# A nanobody against a CopG family transcriptional regulator

The target is a CopG family transcriptional regulator from the Parcubacteria group.

Target sequence: MDKVHLATITILIKDRQSHAKDVNQLLTDNGHLIMARLGVNVQKSCVEHCTGLITIAVEATATEISRLTKELDDLYGIVAKSSVVTD

Starting nanobody, numbered sequentially along the chain: EVQLVESGGGLVQAGGSLGLSCSASGLTFSLYNMGWYRQAPGKQREFVARIEYNGAIWYADTVKGRFTISRDNAKNTVYLQMNSLKPEDTAVYYCSSYRLGSYAYWGQGTLVTVSS

Modelled complex:
């Protein structure tokens, strides 16, 4: 039995010019789980090889949260970590 | 005990249509989000469509414009109308229910085969 939770997934993109497309595709494919998305440029004046940070809020089962987090974290140049905020 | 039972699966030619239904018992249906997922042989289960308790609807890009999800709270039933079917739609289709703070539930699935 797999409970439905609220969670955030924080996604670090080590070179957003090169790697953001793969992240965006995964987020689109899982859009039914995502309630909100916030993206920021970590290095405001950066022109290449720039770090990006995306935080998404999700409503999903623990299994779905773990799966999506692992799929993101497995992408080259990507670190993803989740935080479940409901019991 | 929560039970979800899918029906309506079968063999259909490409370009055809098929309607699936899922009957739910053991839950207060009007409070639950309902969804359809599918799993083709050798592939992971993928999202197809979701209809929330308040009527909000979401579709996977691969089925948008061809599939329609609906629900009837008086009959505790969620439906998936599948039009313009393609061989790529061949899969076992699963009904799901879930609500924040409770468990997700799954049916046993119904096979849809689309021939060319």
């Amino acid at each position: 039995m797999d409970k439905v939770h609220l969670a955030t997934i924080t996604i670090l993109i080590k070179d957003r010019q090169s790697h953001a497309k793969d992240v965006n595709q995964l987020l689109t494919d899982n859009g039914h789980l995502i309630m909100a998305r916030l993206g920021v440029n970590v290095q405001k004046s950066c022109v290449e090889h720039c770090t990006g940070l995306i935080t998404i809020a999700v409503e999903a089962t623990a299994t779905e949260i773990s799966r999506l987090t692992k799929e993101l974290d497995d992408l080259y140049g990507i670190v993803a970590k989740s935080s479940v905020v409901t019991d | 005990e929560v039970q979800l039972v899918e029906s309506g699966g079968g063999l259909v030619q490409a370009g055809g249509s098929l309607g699936l239904s899922c009957s739910a018992s053991g839950l207060t249906f009007s409070l639950y989000n309902m969804g359809w997922y599918r799993q083709a042989p050798g592939k992971q289960r993928e999202f197809v469509a979701r209809i929330e308790y308040n009527g909000a609807i979401w579709y996977a890009d691969t089925v948008k414009g061809r599939f329609t999800i609906s629900r009837d709270n008086a009959k505790n039933t969620v439906y998936l109308q599948m039009n313009s079917l393609k061989p790529e739609d061949t899969a076992v289709y699963y009904c799901s229910s879930y609500r924040l703070g409770s468990y997700a539930y799954w049916g046993q699935g119904t096979l849809v085969t689309v021939s060319s």

Every structure and binding outcome described here is a computational prediction, and none has been measured.

## The CDR3 backbone and CDR2

The first design carries G101S/S102T in the nanobody's CDR3 and ranks worse than the start. Both original residues form main-chain hydrogen bonds with the target's V4, whereas the edited nanobody cannot be placed reliably. Such bonds depend on backbone geometry, which losing glycine's flexibility or adding threonine's branch might disturb. The starting sequence remains the working design.

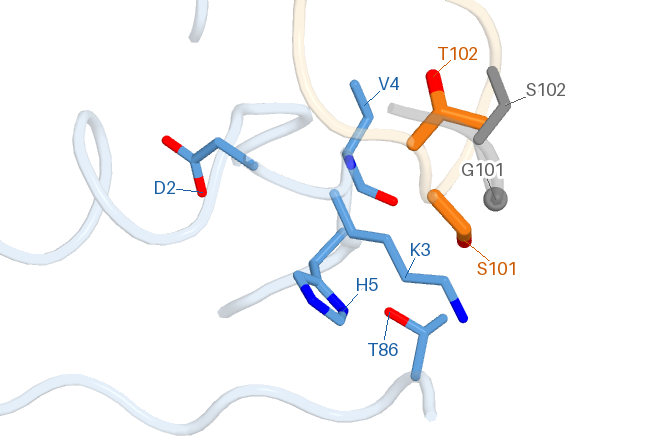
G101S/S102T laid onto the earlier pose near target K3, V4 and H5, with old side chains gray, new ones orange and target residues blue. Dashes in these pictures mark polar contacts in a single prediction; the description keeps to bonds found in a majority of the models.

With E52R/S102E, the nanobody is predicted to bind better. In CDR2, E52 has no lasting contact with the target, but R52 forms a salt bridge with the target's E59, which the nanobody's L100 stops touching. In CDR3, E102 keeps serine's backbone bond to V4. The charge reversal is the likelier source of the gain, although neither edit is tested alone. Both enter the working design.

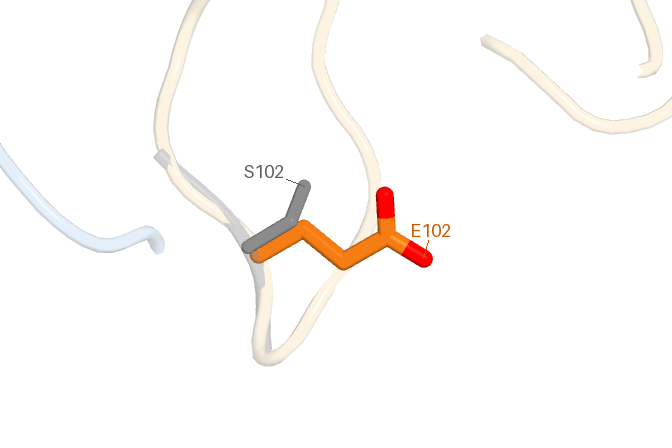
Close-up of S102E, with no target residue near enough to be drawn.

## CDR3 along the target's N-terminus

A104V, farther along CDR3, leaves the ranking about the same. Valine keeps alanine's main-chain hydrogen bond with the target's D2, an interaction that needs no particular side chain. A close approach between like charges, framework D61 and target D29, disappears without evident benefit. The edit is not kept.

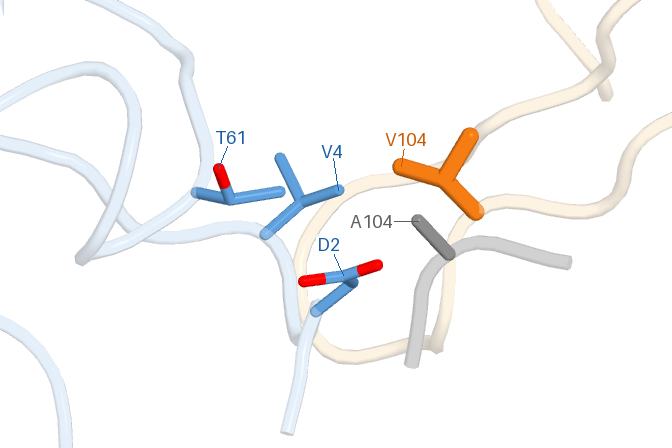
A104V beside target D2, V4 and T61.

The design with L31D/Y103W ranks far worse. L31 in CDR1 has no regular partner on the target, while Y103 in CDR3 lies against the target's M1, D2 and K3. After the edits, no dependable binding arrangement emerges. Tryptophan may be too bulky there, or the new aspartate may unsettle CDR1.

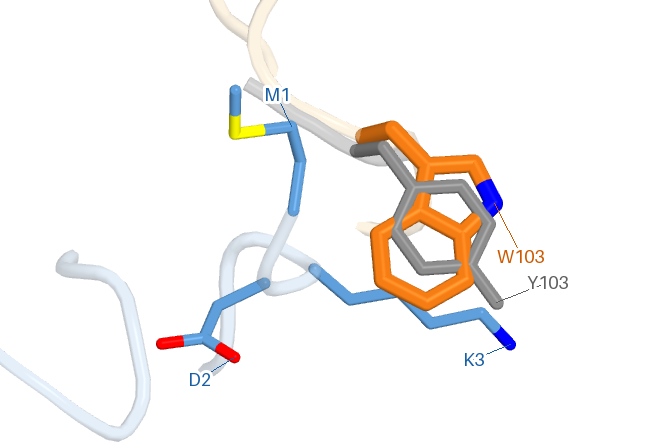
Y103W beside target M1, D2 and K3.

Y103G alone is predicted to bind far worse than the working design. It removes the ring that rests on the target's first residues, and the position of the nanobody becomes uncertain. Glycine both gives up that surface and loosens the backbone, so position 103 probably needs a side chain of some substance.

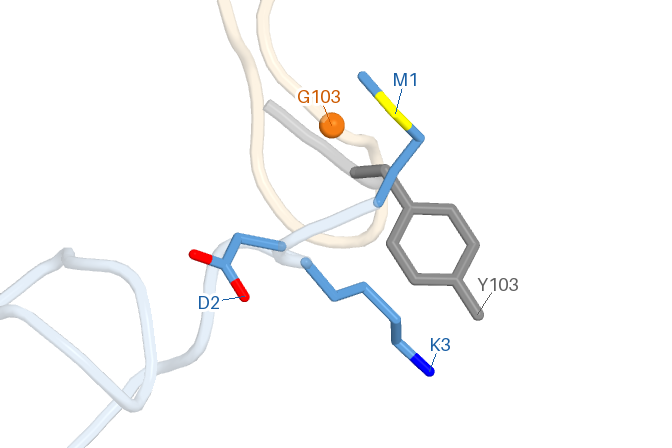
Y103G with target M1, D2 and K3.

The CDR3 pair Y98V/G101M makes little difference to the ranking. V98 touches the target's V4 as tyrosine does. M101 preserves the backbone bond to V4 and also reaches T86 and D87 at the target's C-terminus. Position 101 can therefore accommodate a long side chain, but the added contact brings no net gain in this pair, and the working design stands.

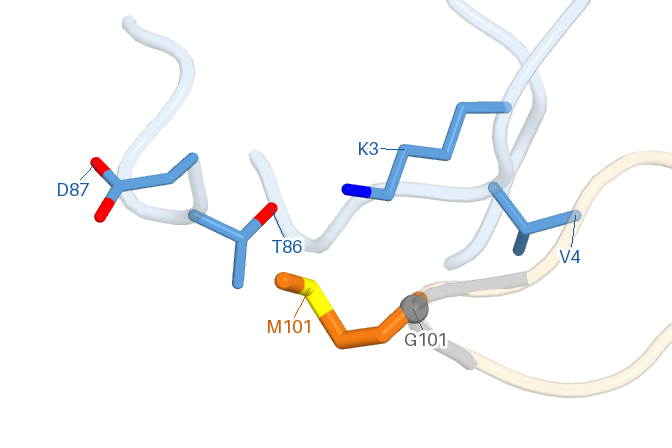
G101M among target K3, V4, T86 and D87.

Combining Y103R/A104V gives a design that ranks better. R103 only grazes the target's D2 and K3, where tyrosine has fuller contact with M1 through K3. V104 lacks alanine's backbone bond to D2 and just brushes D2, V4 and T61, while the nanobody's L100 loses contact with V4. These thinner contacts do not explain the gain. Since A104V alone changes little, the arginine or the combination is probably responsible, perhaps through a loose attraction to D2. Both edits are carried forward.

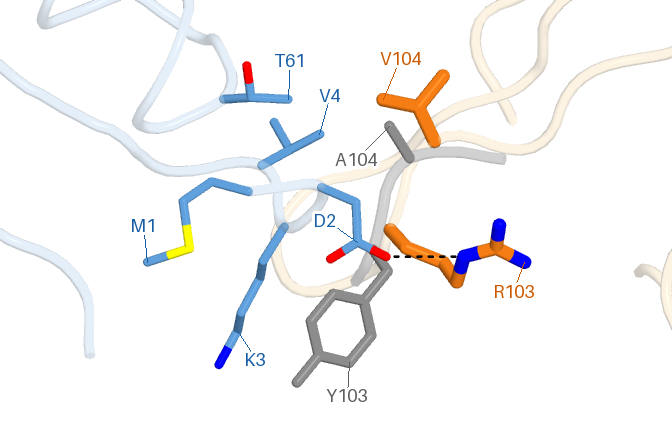
Y103R/A104V alongside target M1, D2, K3, V4 and T61.

## The loops around the target's strands

L100P/R103K, both in CDR3, is predicted to bind worse than the new working design. L100 rests on the target's strand residues H5 and L6, whereas proline meets L6 and E59. K103 lies against M1 instead of skimming D2 and K3, and the nanobody's Y98 gains contact with E59. Losing H5, stiffening the loop or replacing arginine's broad charged group could each contribute.

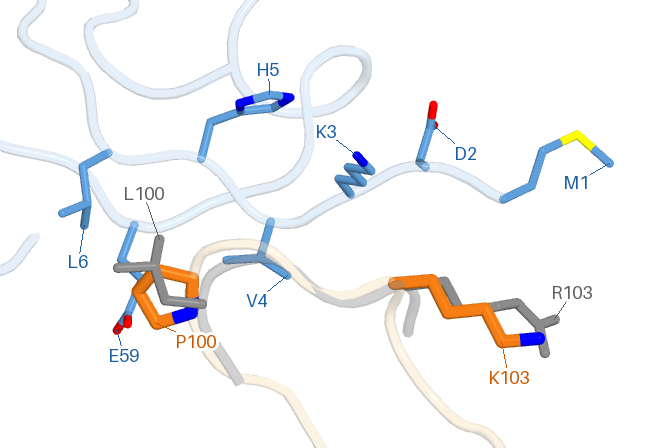
L100P/R103K with target M1 through L6 and E59.

Predicted binding is essentially unchanged by N33S/R99K. In CDR1, the shorter serine gives up asparagine's faint contact with the target's E59. In CDR3, lysine retains arginine's charge and its marginal touch on V4. The nanobody's R52 gains a hydrogen bond to the backbone of target H32. These small shifts may be unimportant or may cancel, and neither edit is retained.

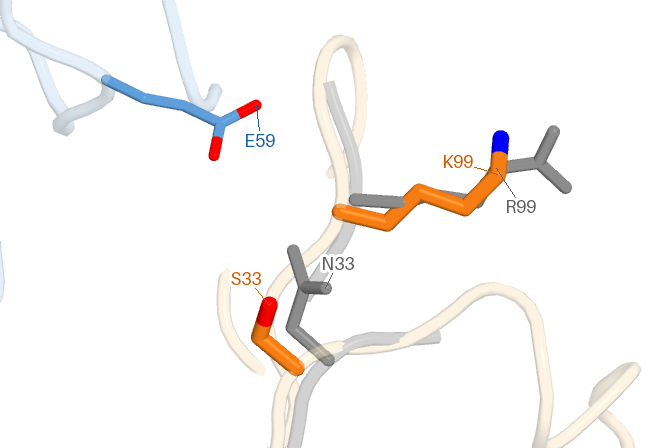
N33S/R99K with target E59.

With L100I/V104M, the design ranks far worse. The original leucine covers the target's H5 and L6, and the valine sits lightly by D2, V4 and T61, but the variant has no trustworthy placement. Both edits preserve hydrophobic character, which points to shape: isoleucine branches closer to the backbone than leucine, and methionine extends farther than valine. Either could spoil the fit.

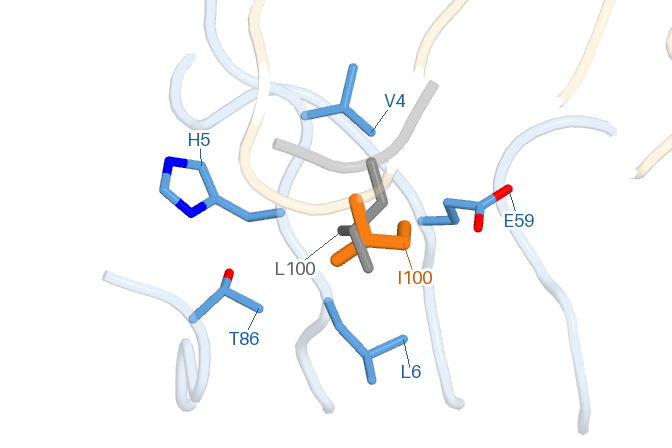
L100I near target V4, H5, L6, E59 and T86.

A design bearing E102G/R103K is predicted to bind worse. G102 still makes the backbone bond to the target's V4, although glycine may leave CDR3 more mobile. K103 again settles on M1 in place of arginine's light contact with D2 and K3, and the nanobody's Y98 again meets E59. Both designs with R103K fall behind, suggesting that positive charge alone is insufficient here, though the edit is never isolated.

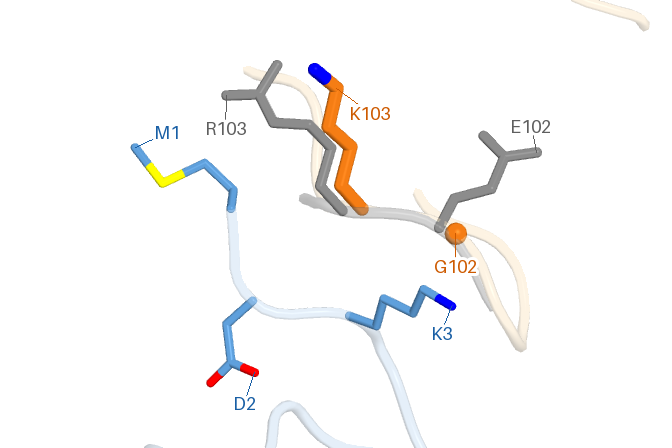
E102G/R103K next to target M1, D2 and K3.

L100G/G101L swaps neighboring CDR3 residues and ranks far worse. Leucine's contact with the target's H5 and L6 and glycine's bond to V4 give way to a complex that cannot be modelled with confidence. Because position 101 accepts methionine in an earlier design, stripping the side chain from position 100 seems the likelier cause.

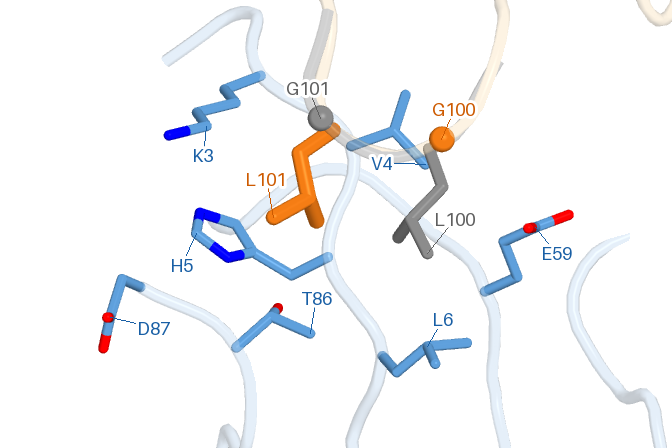
L100G/G101L laid onto the earlier pose, near target V4, H5, L6 and T86.

## The H32 patch and the length of CDR3

For R50E/G101L, predicted binding is worse. R50 in CDR2 lies against the target's helical H32 and hydrogen-bonds to its backbone. Glutamate is shorter, cannot donate that bond when charged, and hardly reaches H32. Meanwhile L101 keeps the backbone bond to V4 and touches T86, and the nanobody's Y98 and L100 pick up contacts with E59 and V4, respectively. With CDR3 still seated, the loss of arginine is the more plausible explanation.

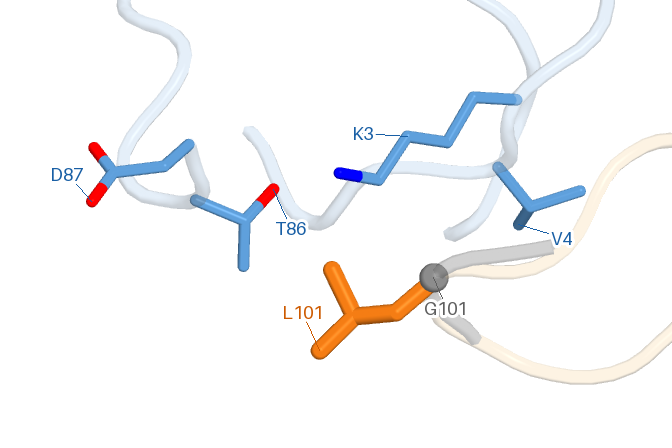
G101L among target K3, V4, T86 and D87.

The single CDR3 edit R99S ranks worse. Arginine and serine both make only glancing contact with the target's V4, and the nanobody's Y98 and L100 even gain contacts with E59 and V4, so direct contacts do not account for the decline. Lysine is tolerated here alongside N33S, which suggests that a long, positive side chain supports the loop or complements the nearby acidic residues.

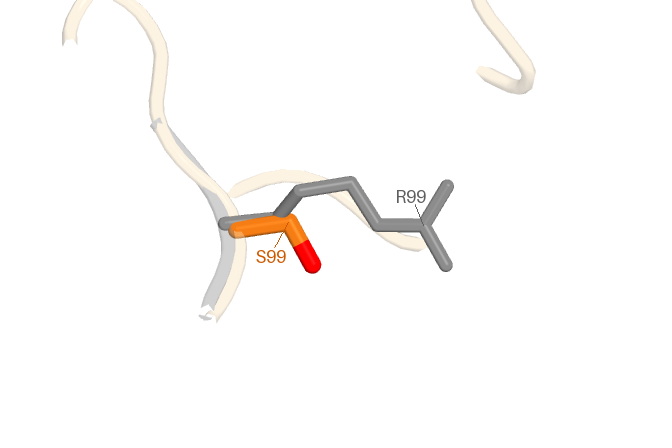
Close-up of R99S, with no target residue within drawing range.

E102G/V104M is predicted to bind far worse. In the working design, E102 bonds to the backbone of the target's V4 and V104 lightly meets D2, V4 and T61. The variant finds no convincing position. E102G preserves the backbone bond when paired with R103K, whereas both designs containing V104M lose their placement. Methionine is thus the stronger suspect, possibly because space is limited.

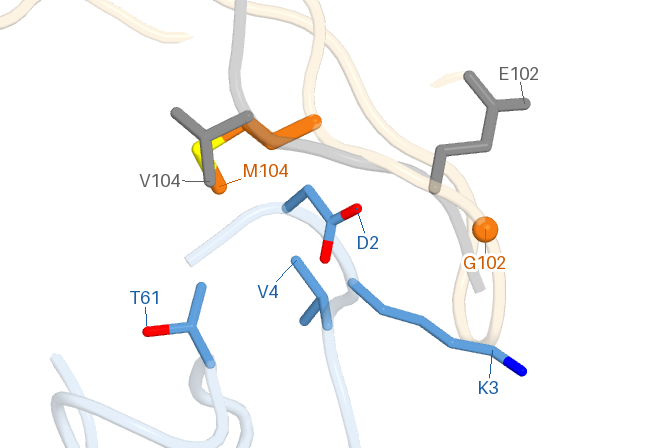
E102G/V104M near target D2, K3, V4 and T61.

The pair I57T/Y98S ranks about level with the working design. Position 57 in CDR2 stays clear of the target with either residue. In CDR3, serine keeps only a trace of tyrosine's contact with the target's V4, while the nanobody's L100 regains V4 and R50 forms a salt bridge with E59. The ring at 98 appears dispensable, perhaps because other residues compensate. The edits are not adopted.

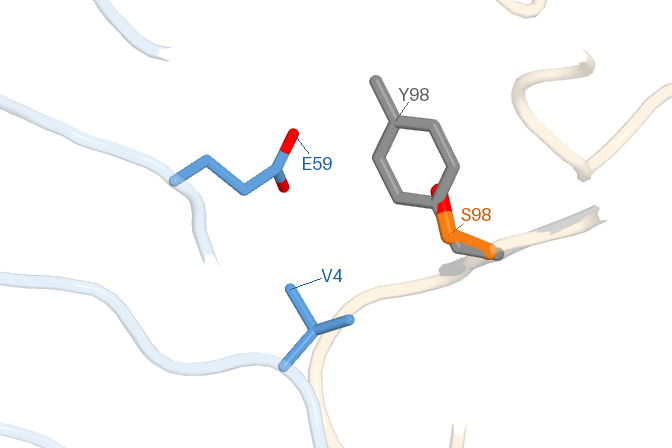
Y98S beside target V4 and E59.

G101P on its own ranks far worse. Glycine's main-chain bond to the target's V4 is no longer seen, as the complex cannot be predicted reliably. Proline has no amide hydrogen to donate and restricts the backbone. Since methionine and leucine can both preserve this bond, those backbone properties probably matter more than side-chain size.

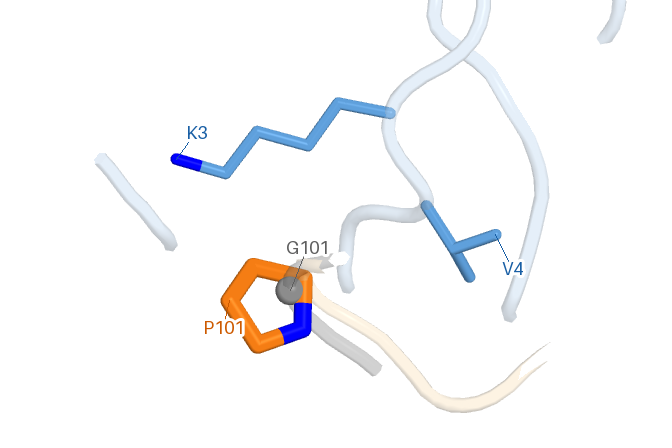
G101P laid onto the earlier pose beside target K3 and V4.

With Y98R, the nanobody is predicted to bind better. Tyrosine leans on the target's V4, whereas arginine forms a salt bridge with E64 on a target helix. Valine and serine at 98, each in a paired design, leave the ranking about unchanged, so the benefit probably comes from arginine's reach and charge. The edit joins the working design.

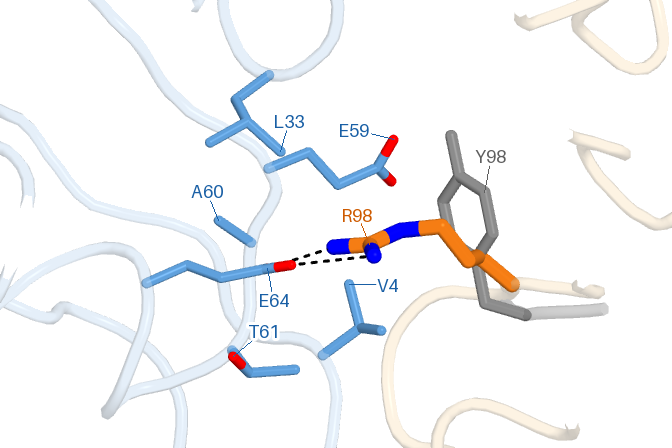
Y98R surrounded by target V4, L33, E59, A60, T61 and E64.

## The whole interface

The best design overall carries E52R/Y98R/S102E/Y103R/A104V. It ranks far better than the start, and its interface is predicted with moderate confidence.

Final nanobody: EVQLVESGGGLVQAGGSLGLSCSASGLTFSLYNMGWYRQAPGKQREFVARIRYNGAIWYADTVKGRFTISRDNAKNTVYLQMNSLKPEDTAVYYCSSRRLGERVYWGQGTLVTVSS

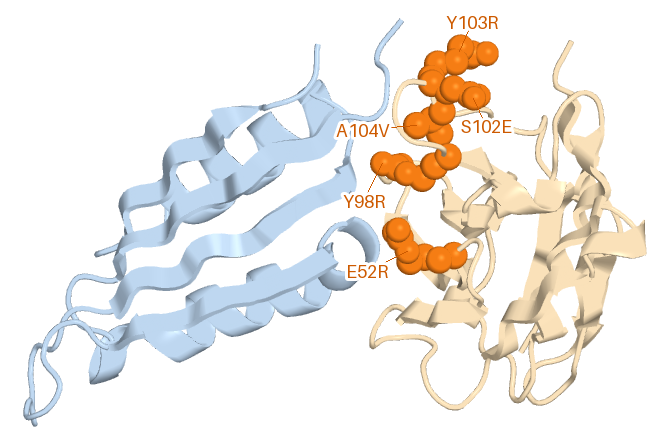
The final complex, with the target pale blue, the nanobody pale orange and the side chains that differ from the start as orange spheres.

The predictions favor a CDR3 that follows the target's N-terminal segment, with the backbones of nanobody residues 101 and 102 bonded to V4. Glycine at 101 and glutamate at 102 serve this arrangement. Leucine is favored at 100, against target H5 and L6, and a compact residue at 104. Arginine is favored at 103, where it rests on M1 in the final model, and a long basic residue at 99, though contacts explain neither preference well.

Around this segment, the models favor positive partners for the target's glutamates: R98 for E64 and R52 for E59, which also accepts a hydrogen bond from the nanobody's N33. The target's H32 is held by the nanobody's R50 and the aromatic F47 and W58, with W58 also covering T28 and G31. Those aromatics are untested, as is any edit to framework D61, which sits near the like-charged target D29.

The clearest edits to avoid, by these predictions, are proline at 101, glycine at 103 and serine at 99. Paired edits also argue, less directly, against methionine at 104, lysine or tryptophan at 103, glutamate at 50, serine at 101 together with threonine at 102, and replacing the leucine at 100.